Reading the interface of a minibinder against a Lysobacter amidase

The target is a nicotinamidase-related amidase from Lysobacter, possibly a single domain of it: MILQPERSLLILSNIQDDLVPILHEGERVVSYCAWLAGVAREFDVPILLMEHKRLGATMPEIKRLTEGAPSTEIVSFSYLTDPKTRSSILDSGRDQIVLAGTETHISILQSAADAIDAGLRAYVVGEACSTRDVVDHAAALKRLPQLGAQVVTREMVFFEWLPSSEHPRYRDMSLRFVKHPTPPDAAAIAAAS

The starting design is a 63-residue minibinder: MREFTIEEILSPEFDFSSLSEEEFEQLLEFAYENGVDIFDILYLVLNYPEYYAMARKFWKRVS

Computed backbone of the complex, before any changes:
Amino acid sequence: MILQPERSLLILSNIQDDLVPILHEGERVVSYCAWLAGVAREFDVPILLMEHKRLGATMPEIKRLTEGAPSTEIVSFSYLTDPKTRSSILDSGRDQIVLAGTETHISILQSAADAIDAGLRAYVVGEACSTRDVVDHAAALKRLPQLGAQVVTREMVFFEWLPSSEHPRYRDMSLRFVKHPTPPDAAAIAAAS
Amino acid sequence: MREFTIEEILSPEFDFSSLSEEEFEQLLEFAYENGVDIFDILYLVLNYPEYYAMARKFWKRVS
């Protein structure tokens, strides 16, 4: 199912200052999760911050972008095995769970699987996820669809939440969030196809 | 020495892709010197990974 902003909940997982420095491309994860938080803010999609107890504070730019969003600290790896977090997710009325952050093969994978088992739809923004080891990340992304999750990109999320170029916010939202096009020349792209 | 105005650089219509990395660094210094919260620039460049990284580094240094 295509994402709809009124059905979506964005969960930002473990973007914490003791973990990020040891991740493969940890700065990209922070950047892309900040981007997702910004988009969610503009579409009034609620955000839930997930922290593991032992990993420090959520990165300050994420906290700043998500001012007022609930934050929960857990010791389990799946968010849905923590009873309070499970209730927050299920009572949100949001059945499209958009997951980003860390680690792809631990909290992201286990929580996506448990969300599906609970009757929710899980969308993992693969490019906004990472791990300490690229083998774990690649294997998790291959496994997630087999569990029934959808692996998506940031622009899939943006354009599914903003489904028409006639939307009143299309121009300003595209200027702020769409990757600035420096694509190959259209003629060059056509010649290559 | 690119000249900037506060109104220009905080506009959602400002085209950051028109700037070199050196010009963007000058923009950050101008913004900071004129009391702009660097976080606001960081938010405006979310879709420019190199400028986001530069703004984030600047923001950490000044906060």

The site combines helical target residues, including Glu27, Ser31, Ala34, Trp35 and Pro60 to Leu65, with a stretch from Arg171 to His180 that ends in a loop. At the start, the binder's Phe39 and Tyr43 in helix 3 lie against target Leu65, its loop residues Leu46 and Asn47 meet Trp35 and the region around Phe177 respectively, and Tyr52, Arg56 and Trp59 contribute from helix 4.

Every structure here is computed, and every binding outcome is inferred from those structures without any measurement. Each step makes a change to the binder and compares it with the parent, meaning the best design so far.

According to the structural model, Tyr43Met increases binding. The tyrosine hydrogen-bonds to target Glu42 and Arg176 and touches Leu65 and Arg176, whereas methionine keeps only Leu65. Meanwhile binder Asn47 gives up several contacts along Arg176 to Val178 and finds a hydrogen bond to Arg154, and binder Leu46 reaches Ser31. The gain may come from this resettling, since position 43 itself only loses contacts. Met43 is carried forward.

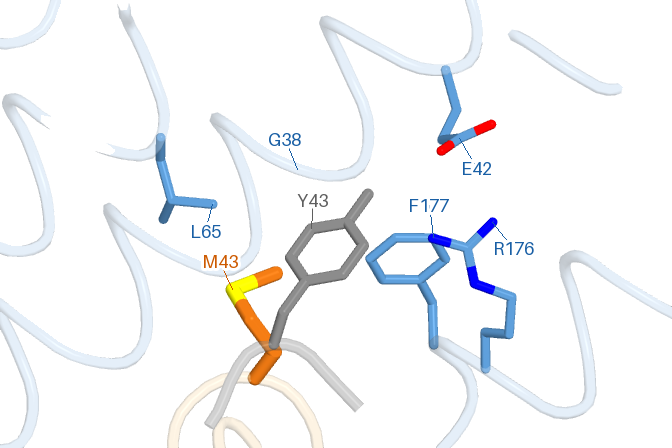
Tyr43Met near target Glu42, Leu65 and Arg176, with the old side chain in gray, the new one in orange and target residues in blue. Each close-up shows one of several predicted models, with close polar atoms joined by dashes; the discussion ignores those that don't recur across predictions.

For the Arg56Trp variant, we'd expect binding to be much weaker than the parent's. The arginine in helix 4 lies along target Glu61 and forms a salt bridge with it. With tryptophan, the model cannot place the binder reliably. Trading a flexible, positive side chain for a bulky neutral ring plausibly spoils both fit and charge pairing. Arg56 stays.

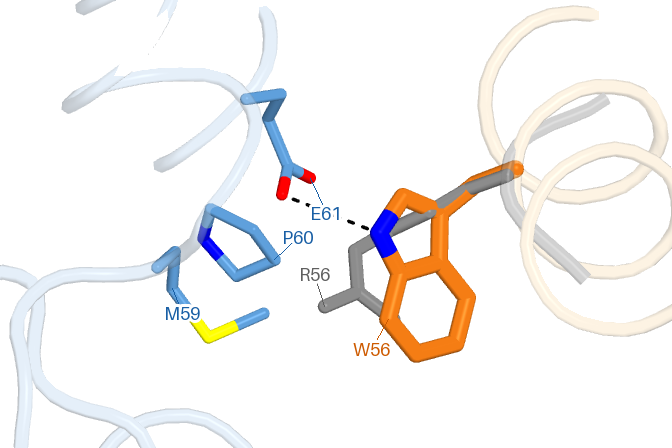
Arg56Trp beside target Met59, Pro60 and Glu61.

With Tyr52Phe, the predicted interaction with the target suffers. Either ring touches target Val30, Ser31 and Glu61, but phenylalanine has no hydroxyl to hydrogen-bond to Glu61. Binder Leu46 also slips off Ser31, and Tyr48 off Lys179. The hydroxyl probably helps hold this part of the binder in position, and the parent keeps it.

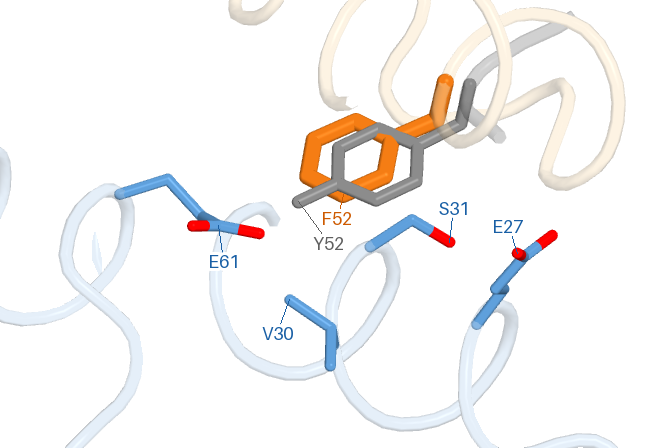
Tyr52Phe among target Glu27, Val30, Ser31 and Glu61.

Relative to the parent, Ser17Thr seems to favor complex formation in the model. Neither residue at this binder loop position makes a lasting contact with the target, so the contacts don't explain the result. Threonine's extra methyl group could restrict the loop's shape, but that is a guess. The new parent carries both Thr17 and Met43.

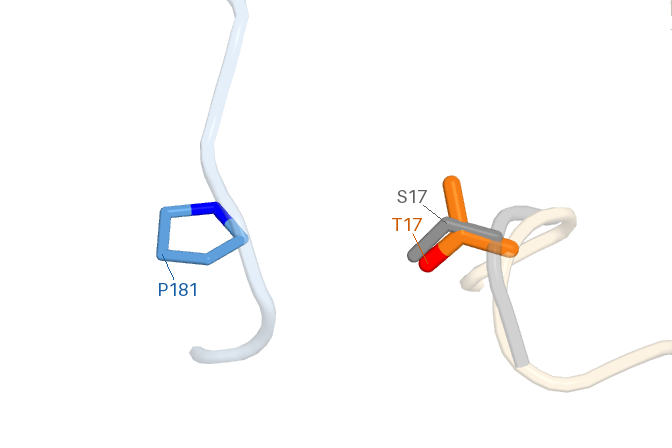
Ser17Thr, shown with target Pro181.

The model has Asp15Arg leaving binding essentially unaffected. The aspartate, also in a loop, has no regular partner on the target, while the longer arginine reaches His180. That extra touch at the rim apparently adds little, and the reversed charge appears to be tolerated. The change is not kept.

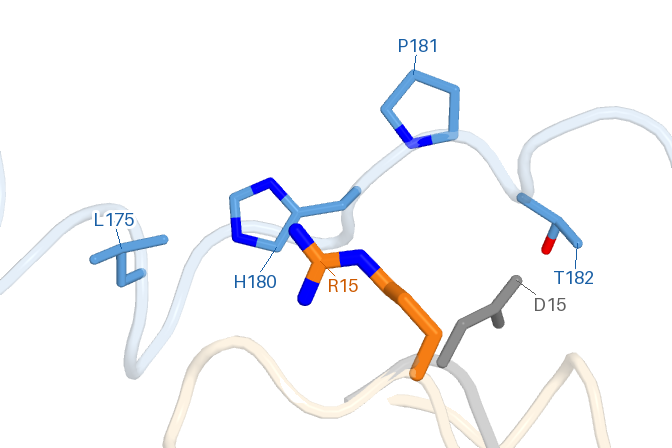
Asp15Arg near target Leu175, His180, Pro181 and Thr182.

For Leu46Val, we'd expect far weaker binding than the parent's. Leucine reaches from its loop onto target Ser31, Ala34 and Trp35. Valine still touches Trp35, and its backbone hydrogen-bonds to Ser31, but it no longer covers Ser31 or Ala34. Binder Asn47 also drops from a hydrogen bond with Trp35 to simple contact. Valine is likely too short to fill this largely nonpolar patch, so Leu46 remains.

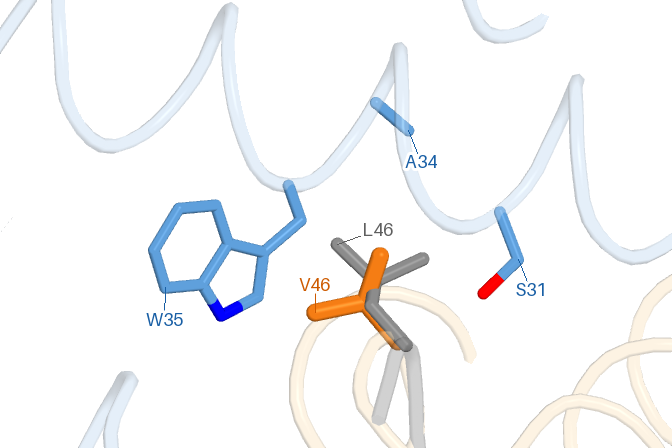
Leu46Val against target Ser31, Ala34 and Trp35.

The modelled interaction suffers badly with Leu46His. Histidine touches target Trp35 and Phe177, with a backbone hydrogen bond to Ser31, but like valine it gives up leucine's packing against Ser31 and Ala34. A flat, polar ring seems a poor substitute for a branched aliphatic tip, suggesting that shape matters here as well as reach. The parent is unchanged.

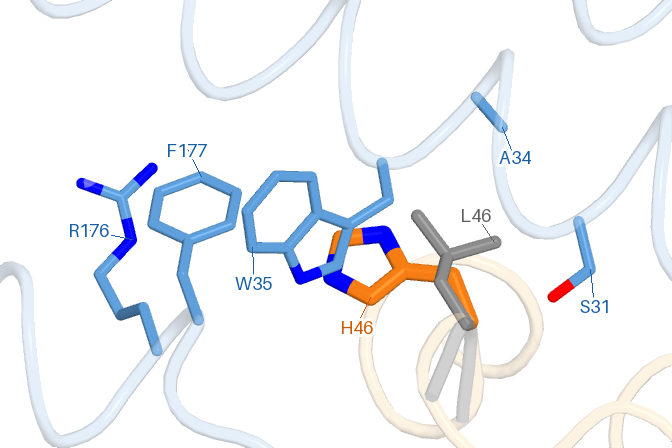
Leu46His with target Ser31, Ala34, Trp35, Arg176 and Phe177.

Compared with the parent, Phe39Gly is predicted to strongly disfavor complex formation. The phenyl ring sits against target Glu61, Arg64 and Leu65, where a leucine and the carbon stems of charged side chains offer a greasy surface. With glycine, no dependable binding arrangement emerges. Removing the ring probably empties that spot, and glycine may also loosen helix 3. Phe39 is retained.

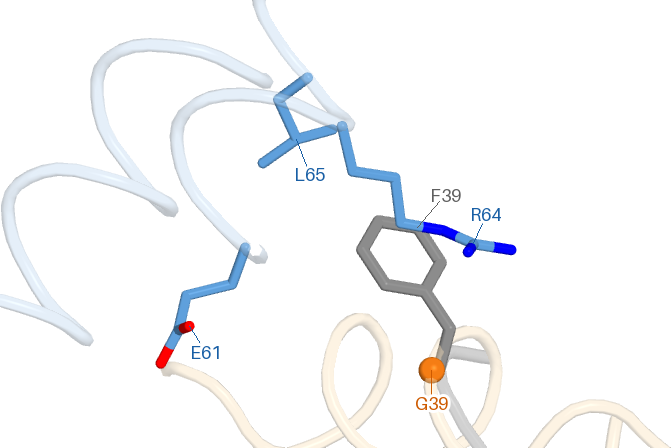
Phe39Gly facing target Glu61, Arg64 and Leu65.

According to the structural model, Glu13Arg makes little difference to binding. The glutamate forms a salt bridge with target Arg171 and touches Leu175. Arginine keeps the Leu175 contact but puts a positive charge next to Arg171. That sounds costly, but flexible side chains on a loop can often let water screen their charges, which may be the case here. Glu13 stays in the parent.

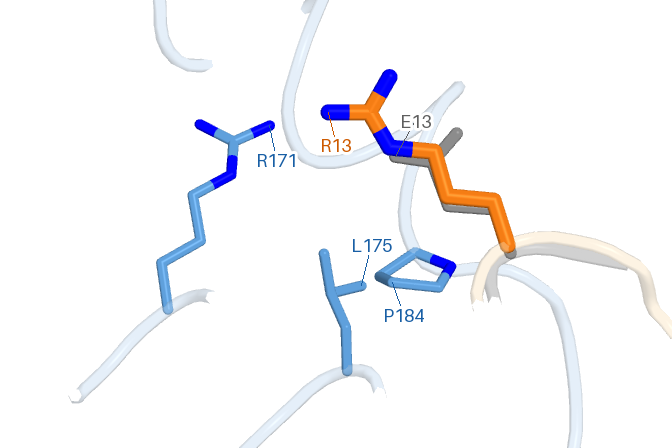
Glu13Arg near target Arg171, Leu175 and Pro184.

We'd expect the Trp59Leu variant to bind much more weakly than the parent. Tryptophan, toward the end of helix 4, rests on target Pro60 and Glu61, while leucine makes no sustained contact. Binder Phe39 also loses Leu65, and a new salt bridge from binder Arg56 to Glu27 does not compensate. Aromatic faces stack well against proline, and leucine probably lacks the breadth and reach. The change is dropped.

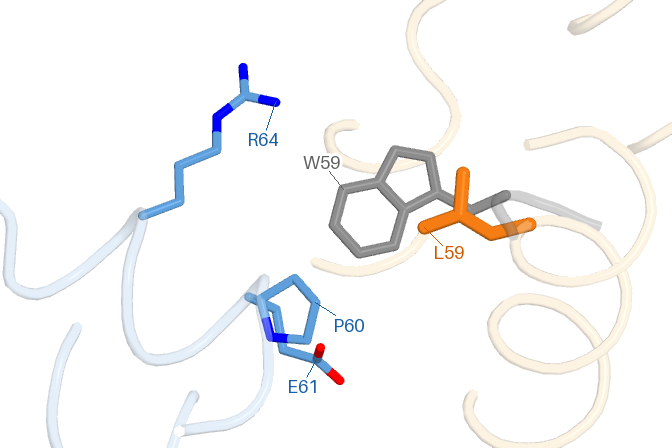
Trp59Leu beside target Pro60, Glu61 and Arg64.

With Tyr48Trp, the computed interaction is largely unaffected. Both side chains extend from a binder loop to lie against target Lys179. A lysine's carbon chain can rest on either ring, and the larger one finds no additional partner, which would account for the even result. Tyr48 is kept.

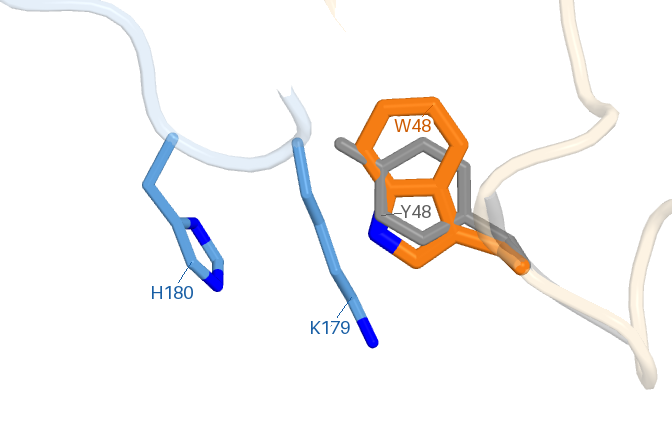
Tyr48Trp next to target Lys179 and His180.

Relative to the parent, Met43Tyr appears to favor complex formation in the prediction. Methionine touches only target Leu65, while the restored tyrosine spans Gly38, Leu65 and Phe177, without its original hydrogen bonds. Binder Tyr52 also picks up contacts with Glu27 and Glu61, and Arg56 with Met59.

This undoes the first step, and both directions come out as gains. The backgrounds differ by Thr17 and the tyrosine now sits differently, so its value may depend on context, though variability in the predictions could also contribute. The parent now has Tyr43 and Thr17.

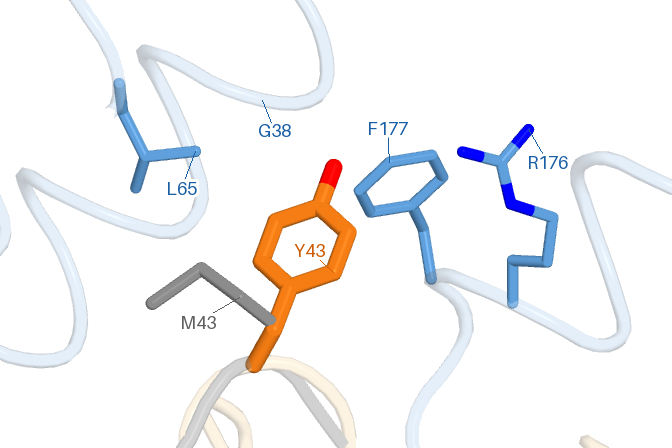
Met43Tyr among target Gly38, Leu65, Arg176 and Phe177.

In the structural model, Asn47Trp decreases binding. Asparagine hydrogen-bonds to target Trp35, Arg154 and the backbone of Phe177, and touches Lys179. Tryptophan replaces this with packing against Ala34, Trp35, Phe177 and Pro181 to Pro184, and the binder shifts. Binder Asp40 takes over the Arg64 salt bridge from Asp37, while Pro12 leaves Leu175 and Leu46 leaves Ser31. The added surface apparently cannot make up for the lost polar network, so Asn47 stays.

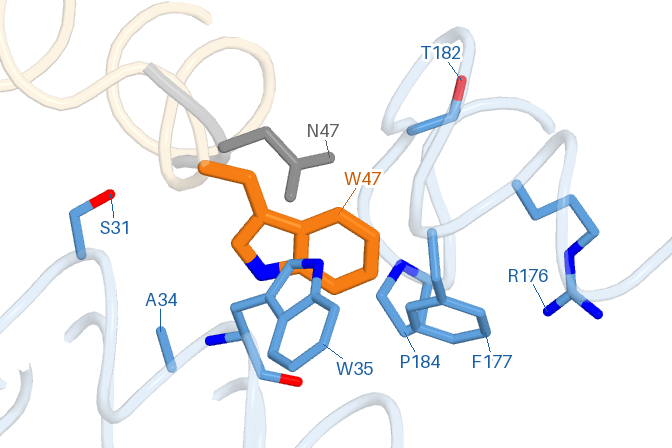
Asn47Trp near target Ala34, Trp35, Phe177 and Pro184, with the old binder laid onto the new pose.

For the Phe39Tyr variant, we'd expect weaker binding than the parent's. The ring keeps target Glu61 and Arg64 but trades Leu65 for Pro60. Binder Trp59 in turn loses Pro60, and Arg56 loses Met59. The added hydroxyl seems to move the ring away from its nonpolar partner and crowd its neighbors. The parent keeps phenylalanine.

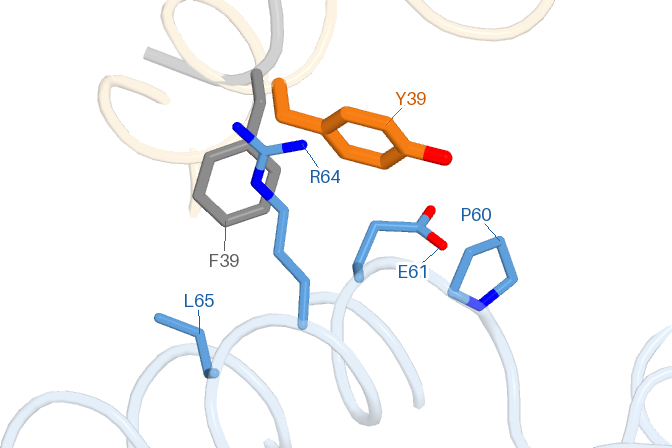
Phe39Tyr with target Pro60, Glu61, Arg64 and Leu65.

The predicted interaction suffers heavily with Asn47Ala. Alanine cannot make asparagine's side-chain hydrogen bonds and touches only target Phe177. The binder shifts again: Pro12 loses Leu175 and Leu46 loses Ser31, although Tyr43 regains Glu42 and Arg176. Since both a larger and a smaller residue displace the binder, asparagine's amide probably sets its alignment. Tryptophan's extra packing may be why it costs less than alanine. Asn47 is retained.

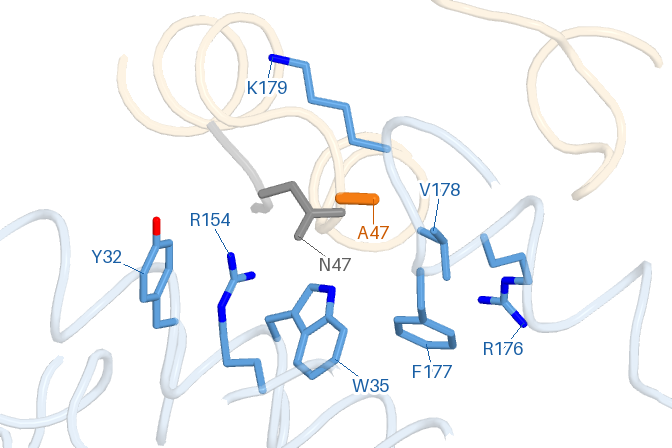
Asn47Ala among target Trp35, Arg154, Phe177 and Lys179.

Relative to the current parent, which has Thr17 and Tyr43, Tyr52Phe is predicted to strongly disfavor complex formation. Phenylalanine keeps target Val30 and Ser31 and gains Ala34, but loses Glu27 and Glu61, hydrogen bond included. Binder Phe39 also loses Glu61, Pro12 leaves Leu175, and the backbone of Leu46 lets go of Ser31, despite new contacts from Tyr43 and Asn47. The penalty is larger than before, and the hydroxyl again looks like a positioning anchor. Tyr52 stays.

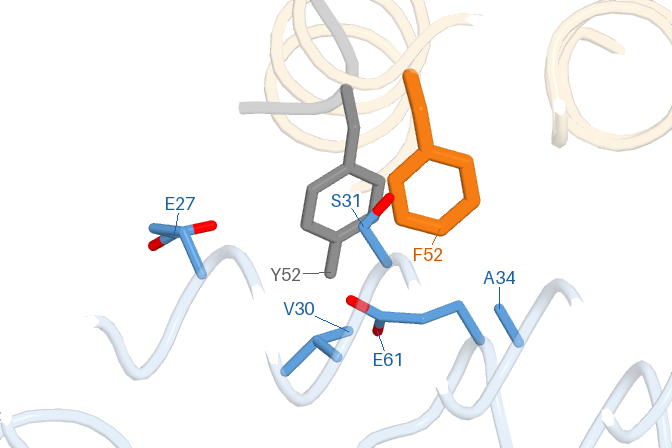
Tyr52Phe with target Glu27, Val30, Ser31, Ala34 and Glu61.

The best design overall is the one produced by the Met43Tyr step: MREFTIEEILSPEFDFTSLSEEEFEQLLEFAYENGVDIFDILYLVLNYPEYYAMARKFWKRVS

Its interface is confidently modelled, and its predicted binding is far better than the starting design's. Yet the only net change is Ser17Thr, which has no steady contact with the target. The contacts around binder Tyr43, Asn47 and Tyr52 have rearranged, but how a threonine would cause that is unclear, so the size of the gain deserves caution.

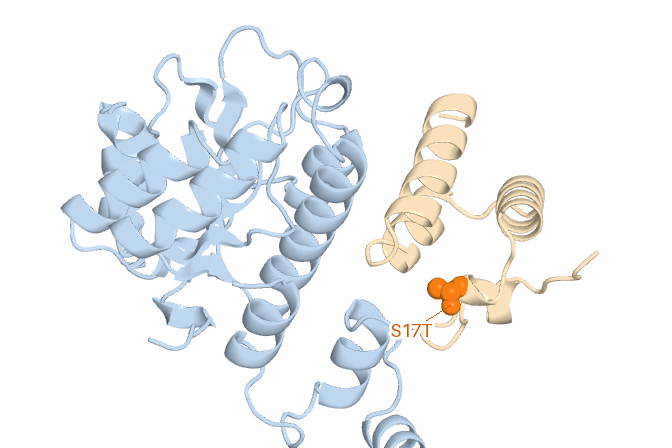
The whole final complex, with the target in pale blue, the binder in pale orange and the side chain that differs from the start as orange spheres.

For this target, the predictions favor a binder that surrounds target Glu61 and its neighbors with well-matched side chains. That means phenylalanine at binder position 39 against Arg64 and Leu65, tyrosine at 52 with its hydroxyl on Glu61, arginine at 56 for the salt bridge, and a broad tryptophan ring at 59 over Pro60. In the binder's loop, they favor leucine at 46 covering Ser31, Ala34 and Trp35, and asparagine at 47 linking Trp35, Arg154 and the Phe177 backbone.

Position 43 touches target Leu65 as either methionine or tyrosine, with tyrosine preferred alongside Thr17. Binder positions 13, 15 and 48 tolerate the changes tried without predicted benefit. The things to avoid are shrinking the side chains at 39, 46 or 59, adding polarity at 39 or 46, and giving up the hydrogen bonds or charge at 47, 52 and 56, even in exchange for a bigger ring.